# Tuning a helical minibinder against a DUF302 protein

The target, a bacterial DUF302 domain-containing protein: MESNDKYGIKRAVPLAFEEALEKTKEALKAEGFGVLTEIDLKAKFKEKLDEDFGSYVILGACNPQYAFEALGKDMDIGLLLPCNVVVYEENSSTVVAAIDAKKMLSVTGSDELEQFAGDVNEMLRRAIESI

The starting binder, 81 residues long: GVEELYATFNRIIDDFFDILGEVKNTGNSQDDPFASLKQEARDFADDVVKDPDYTPEEKMLAILLASEAIQVMNPLYAAMQ

Computed backbone of the complex, before any changes:
Amino acid sequence: MESNDKYGIKRAVPLAFEEALEKTKEALKAEGFGVLTEIDLKAKFKEKLDEDFGSYVILGACNPQYAFEALGKDMDIGLLLPCNVVVYEENSSTVVAAIDAKKMLSVTGSDELEQFAGDVNEMLRRAIESI
Amino acid sequence: GVEELYATFNRIIDDFFDILGEVKNTGNSQDDPFASLKQEARDFADDVVKDPDYTPEEKMLAILLASEAIQVMNPLYAAMQ
Repeated sequence: MESNDKYGIKRAVPLAFEEALEKTKEALKAEGFGVLTEIDLKAKFKEKLDEDFGSYVILGACNPQYAFEALGKDMDIGLLLPCNVVVYEENSSTVVAAIDAKKMLSVTGSDELEQFAGDVNEMLRRAIESI
Repeated sequence: GVEELYATFNRIIDDFFDILGEVKNTGNSQDDPFASLKQEARDFADDVVKDPDYTPEEKMLAILLASEAIQVMNPLYAAMQ
């Protein structure tokens, strides 16, 4: 099924935040994504702005082969990679959400990238649904 | 090496949050208070790509790290307004 959120594929999972975060990384890896980056917003807002913020992590995820192929077609696609996956607490559950690669890559106007975006979306959907 | 690339990425992310705190406290008088930092991220990737001492894998990582830094900056700034 297509995304049912404004920016991407979103799912509330019945897991504590820390377990959901670890399961998300495992699920992404099982689908061929490397987790290149992890930005802990709670820690950053506390350290840098002295603000209290809920548990929220931004993961930069990239399938190396797909990234290499996309860059080979259009070097400017690097402005849109890696794919972000976020994990955050909301009320009494944990939300995992991944960017919709089709929406992200639609700004390129490239039919060739649309097929790659579809493959990436299916990989992200399977990862999120497996958590 | 890879550690060096991540150190640069982490510094750019730290600088972003420092600037974000300054903009929040003093108000924004410019169209893009992060323009120089975004350019720094692009320059970082360009410098690595041009340098023959980096591996192809390191060059791709630098591109992706620079892009990730830039991708994070605008949405987080918008969310804090």

The site combines target strand residues, including L36, T37 and I39, with a helix bearing K44, F45, K48 and L49, a patch around F68, and the stretch from G78 to P82. The binder meets it with helices 1 and 3. All structures and binding effects here are computed, not measured.

## Helix 1 and the middle of helix 3

What does G21→A/D46→A/Q71→M, one mutation per helix, do to the starting binder?

Prediction: The modelled interface improves, and this candidate becomes the running best. A21 rests against target L49, which glycine only grazed, although binder F17 loses that contact. M71 trades glutamine's backbone hydrogen bonds for packing against target L80, L81 and P82, while position 46 stays off the interface. Added nonpolar contact or alanine's preference for helices may help, but no mutation is isolated.

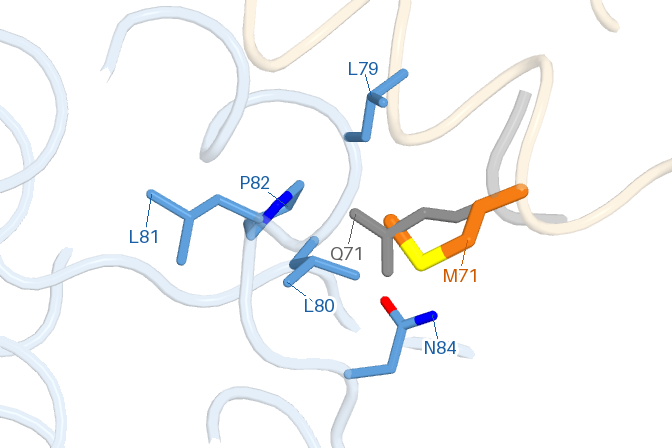
Q71→M beside target L79, L80, L81, P82 and N84, with the old side chain gray, the new orange and the target blue. The close-ups each come from a single predicted structure, whose polar contacts are dashed; the description keeps to bonds found in a majority of the models.

How does Y6→L/F9→K/L20→S, along helix 1, fare?

Prediction: The modelled interface deteriorates sharply, leaving no reliable pose. In the running best, Y6 packs against target L36 and hydrogen-bonds to its backbone, F9 covers target T37 and I39, and L20 meets target L49. Leucine cannot supply that bond, and lysine and serine probably suit these largely nonpolar surfaces poorly.

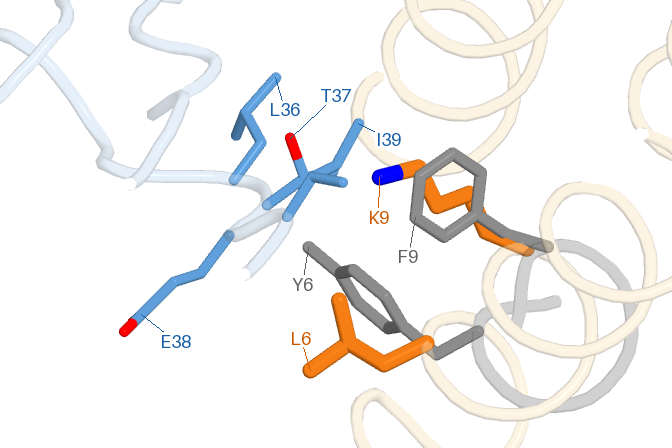
F9→K and Y6→L near target L36, T37, E38 and I39.

What follows from N74→T in helix 3?

Prediction: Expected affinity is essentially unchanged, and the mutation is not kept. Neither side chain touches the target consistently.

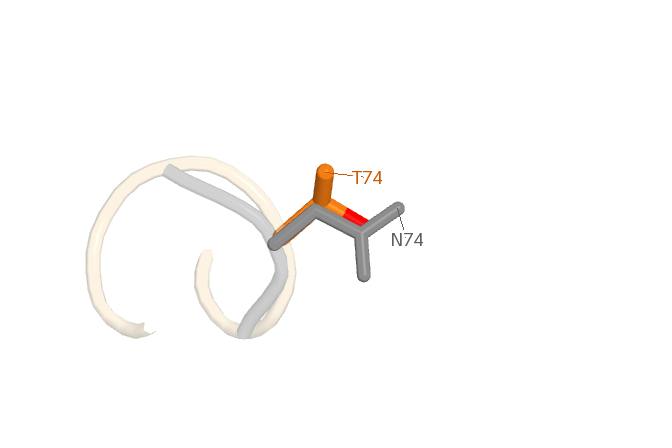
N74→T, with no target residue close enough to draw.

What about Y6→S/D14→I/E68→M, across helices 1 and 3?

Prediction: This candidate is expected to reduce affinity greatly, and it cannot be placed with confidence. It removes the groups behind three polar links: Y6 to the backbone of target L36, D14's salt bridge to target K44, and E68's hydrogen bond to target N84. Any of these losses could matter.

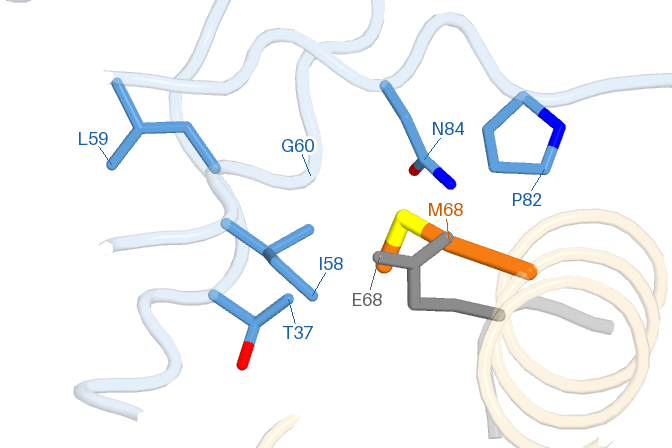
E68→M among target T37, I58, L59, G60, P82 and N84.

## The helix 3 face and the scaffold behind it

How does the binder respond to E3→P/V23→L/Y54→F, in helix 1 and a loop?

Prediction: These mutations are expected to enhance affinity and are carried forward. None of the positions has a steady target contact before or after, so contacts do not explain the gain.

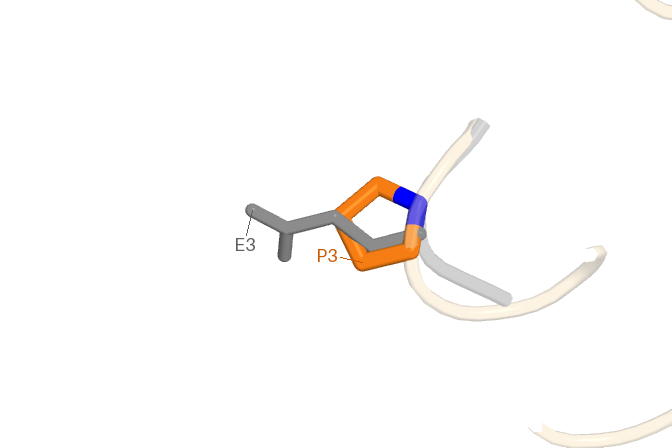
E3→P, with no target residue in drawing range.

What happens with F34→L/P56→D/M71→Q, in helices 2 and 3?

Prediction: The modelled interface holds about level, and the running best stays. Positions 34 and 56 lie off the interface. Q71 exchanges methionine's packing for hydrogen bonds to the backbone of target L81 and P82, and binder E68 gains one to target T37. Either residue seems workable at 71, though the accompanying mutations could mask a difference.

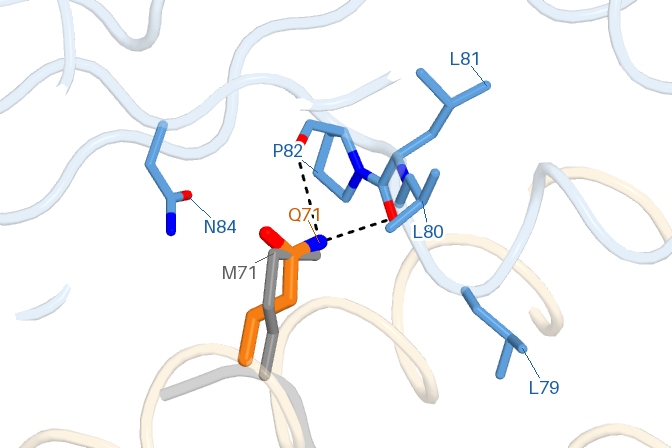
M71→Q beside target L79, L80, L81, P82 and N84.

Where does Y6→L/F17→D/L64→K, in helices 1 and 3, lead?

Prediction: The modelled interface deteriorates severely, with no dependable pose. Binder F17 had packed against target K44, F45 and K48, and binder L64 against target L36, C62 and L81. Burying charges at both spots is probably costly, and Y6's hydroxyl disappears too.

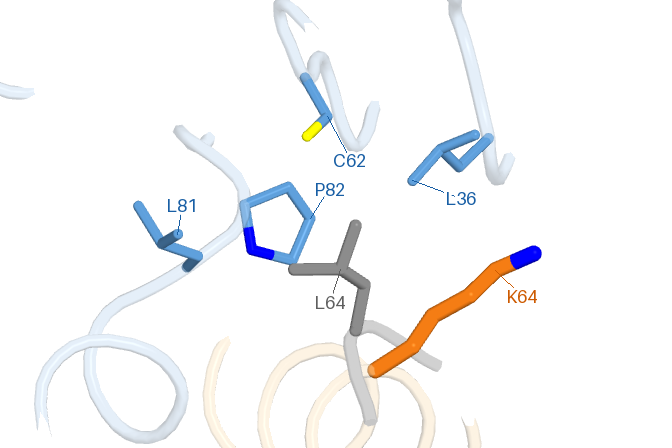
L64→K facing target L36, C62, L81 and P82.

What does P33→E in helix 2 do?

Prediction: It is expected to enhance affinity and joins the running best. Neither residue contacts the target steadily, so the effect looks indirect, perhaps through relaxing proline's backbone constraint. Elsewhere, binder K24 gains packing against target L49 and binder E68 a hydrogen bond to target T37, while binder M80 loses target F45.

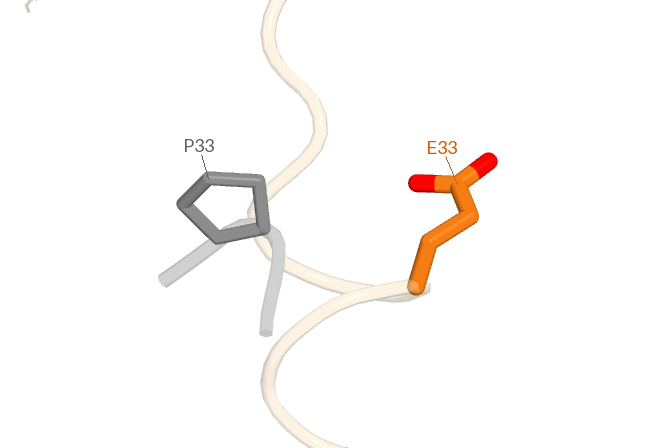
P33→E, with the earlier binder overlaid on the new pose and no target residue near enough to draw.

How does D14→Y/K24→Y/S67→M, on both contact helices, compare?

Prediction: The modelled interface deteriorates greatly. The tyrosines hydrogen-bond to target K48 and E51, but the salt bridges to target K44 and E51 vanish. M67 lies against target G78 and L79, without serine's hydrogen bonds to the backbone there and at L81. Packing along helix 1 also shifts, with binder F9 leaving target I39 and binder L20 leaving target L49. The added bulk apparently cannot replace the lost polar pairings.

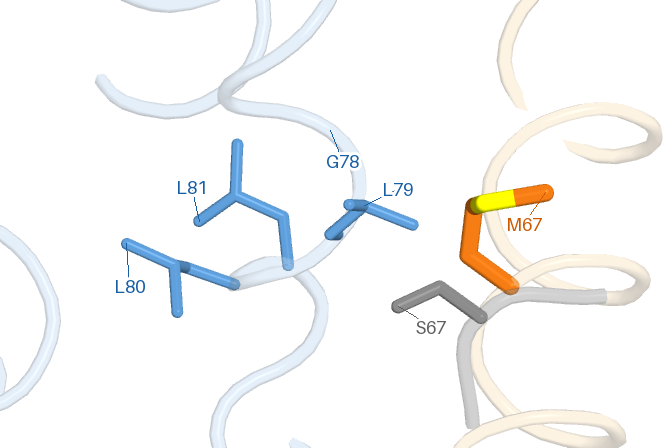
S67→M alongside target G78, L79, L80 and L81.

What is the effect of Y6→W/F17→D/E68→T, in the same helices?

Prediction: Expected affinity drops steeply, and no trustworthy pose emerges. Aspartate removes the ring that met target F45, tryptophan lacks the hydroxyl suited to the backbone of target L36, and threonine may be too short to keep E68's hydrogen bond to target T37.

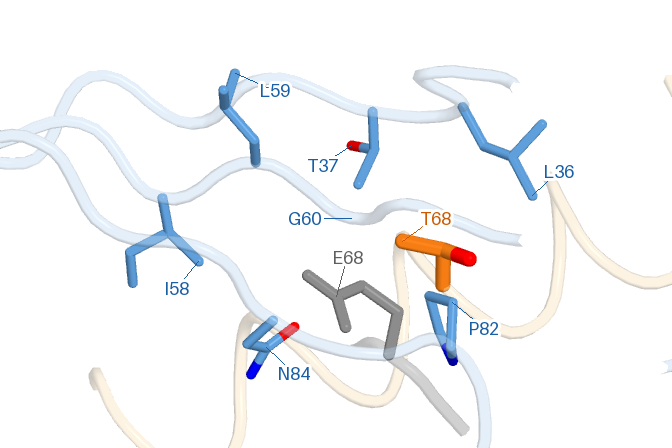
E68→T near target L36, T37, I58, P82 and N84.

And L64→F alone, in helix 3?

Prediction: The modelled interface deteriorates, so leucine stays. F64 keeps leucine's contacts with target L36, C62 and L81 and adds target A67 and L71, but binder M60 loses target A67 and F68. The ring may crowd its neighbour, showing how one residue's extra contacts can come at another's expense.

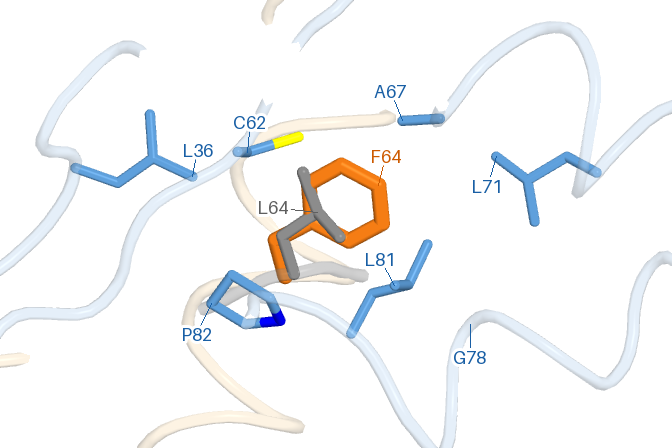
L64→F among target L36, C62, A67, L71 and L81.

## Helix 1 along the target's helix and strand

What comes of F17→Y/K24→G/M71→V, in helices 1 and 3?

Prediction: The combination is expected to reduce affinity sharply, and its placement is uncertain. Tyrosine adds a hydroxyl where F17 met target F45, glycine erases the salt bridge to target E51, and valine may not reach methionine's partners, target L80 to P82. Glycine and valine also tend to weaken helices.

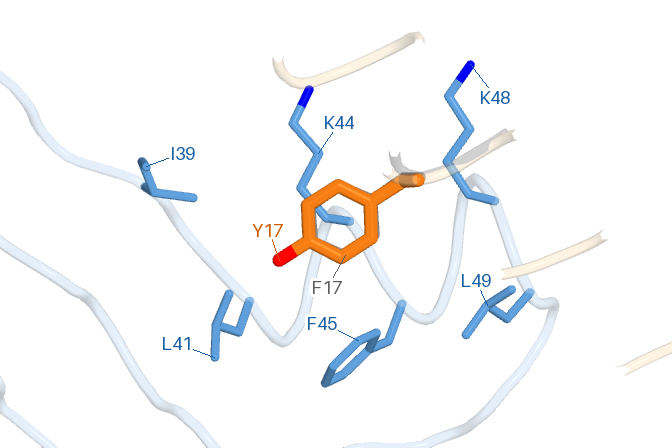
F17→Y surrounded by target I39, L41, K44, F45, K48 and L49.

How does I13→F/D14→P/L65→K, again in helices 1 and 3, turn out?

Prediction: The modelled interface deteriorates drastically, without a credible pose. Proline removes the salt bridge to target K44 and probably distorts helix 1. Phenylalanine may overfill I13's place against target I39, while lysine adds charge where L65 only brushed target T37.

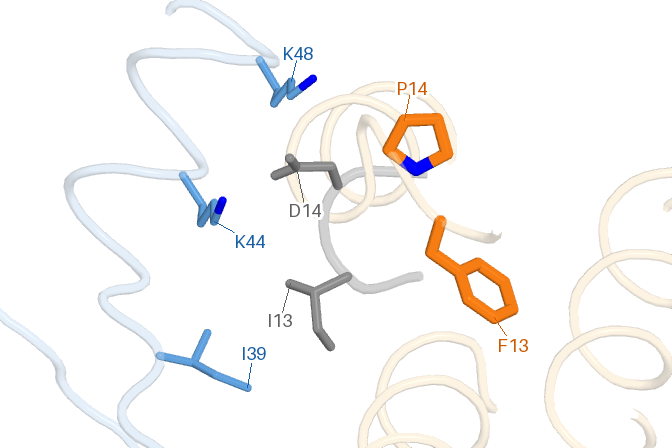
D14→P and I13→F, overlaid on the earlier pose, near target I39, K44 and K48.

What if those helices carry D14→Q/F17→Q/V72→W?

Prediction: A large reduction in affinity is expected, and the binding geometry is unresolved. The glutamines lack the charge that paired with target K44 and the ring that met target F45. Tryptophan may be too large for V72's space against target I39 and I58.

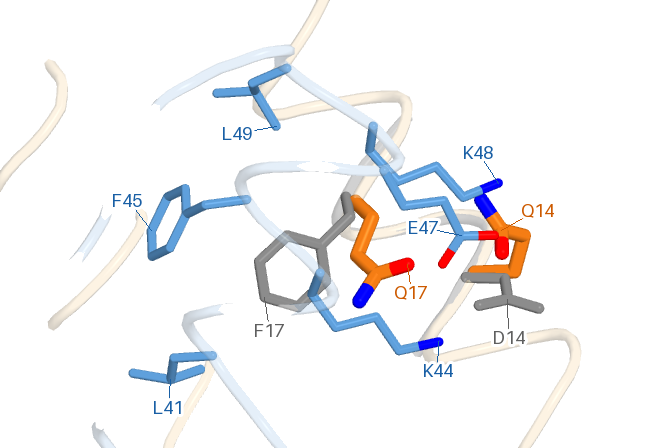
F17→Q and D14→Q, set on the earlier pose, by target L41, K44, F45 and K48.

How does F17→D/M60→V/L61→W, in helix 1 and early helix 3, perform?

Prediction: The modelled interface deteriorates heavily, and no pose is convincing. Besides removing F17's ring, the candidate shortens the side chain that reached target A67, F68 and L71 and enlarges the one against target L36. The nearby target lysines might seem to invite aspartate at 17, but their hydrocarbon stems probably favor a nonpolar partner there.

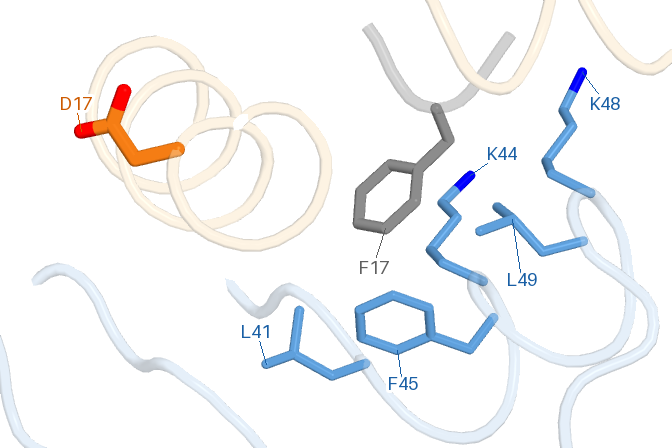
F17→D, placed on the earlier pose, amid target L41, K44, F45, K48 and L49.

What does D18→E/K24→M/S67→L, in helices 1 and 3, bring?

Prediction: It is expected to reduce affinity greatly, and docking is unreliable. Glutamate keeps the charge that paired with target K48, but methionine cannot form a salt bridge to target E51, and leucine cannot reproduce S67's hydrogen bonds to the target backbone. These last two seem the likelier causes.

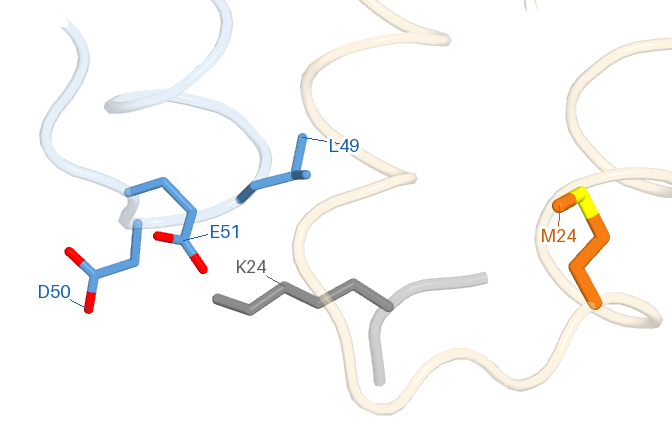
K24→M, superimposed on the earlier pose, beside target L49, D50 and E51.

What results from Y6→M/F9→M/L20→V, all in helix 1?

Prediction: The modelled interface deteriorates sharply. M6 loses the hydrogen bond and scarcely reaches target L36, M9 keeps target T37 but loses I39, and V20 still meets target L49. Nonpolar character alone seems insufficient where the two rings sat.

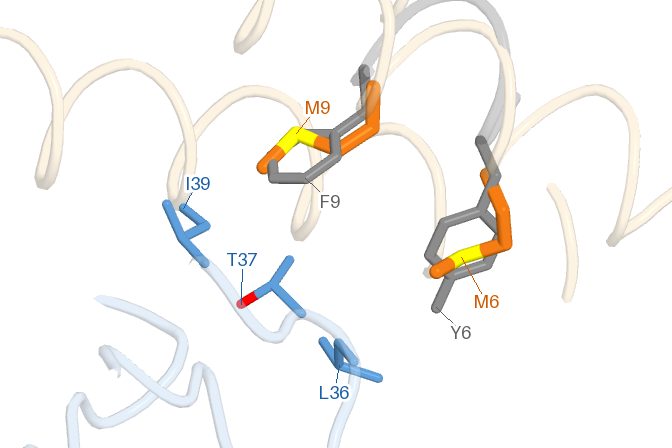
F9→M and Y6→M over target L36, T37 and I39.

## The whole interface

The overall best carries E3→P/G21→A/V23→L/P33→E/D46→A/Y54→F/Q71→M. Its interface is confidently modelled and greatly improved over the start.

Its sequence: GVPELYATFNRIIDDFFDILAELKNTGNSQDDEFASLKQEARDFAADVVKDPDFTPEEKMLAILLASEAIMVMNPLYAAMQ

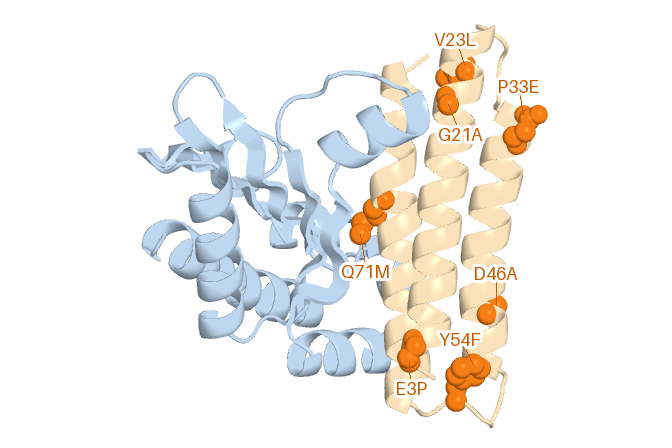
The final complex, with the target pale blue, the binder pale orange and side chains that differ from the start as orange spheres.

On binder helix 1, the predictions favor aromatic Y6 and F9 with aliphatic I13 over the target strand, F17 against target F45 and its flanking lysines, and nonpolar L20 and A21 at target L49. Acidic D14 and D18 and basic K24 complement target K44, K48 and E51, respectively.

On binder helix 3, they favor aliphatic or methionine packing from M60, L61, L64, V72 and L76, a small hydrogen-bonding serine at 67, glutamate at 68, and methionine or glutamine at 71. Most of these preferences are inferred from combined mutations, although leucine over phenylalanine at 64 is tested alone.

The predictions argue against placing charge in nonpolar contacts, removing salt bridges or serine's hydrogen bonds, enlarging snug side chains, and putting proline mid-helix. They favor preserving this face while exploring its edges and the scaffold behind it.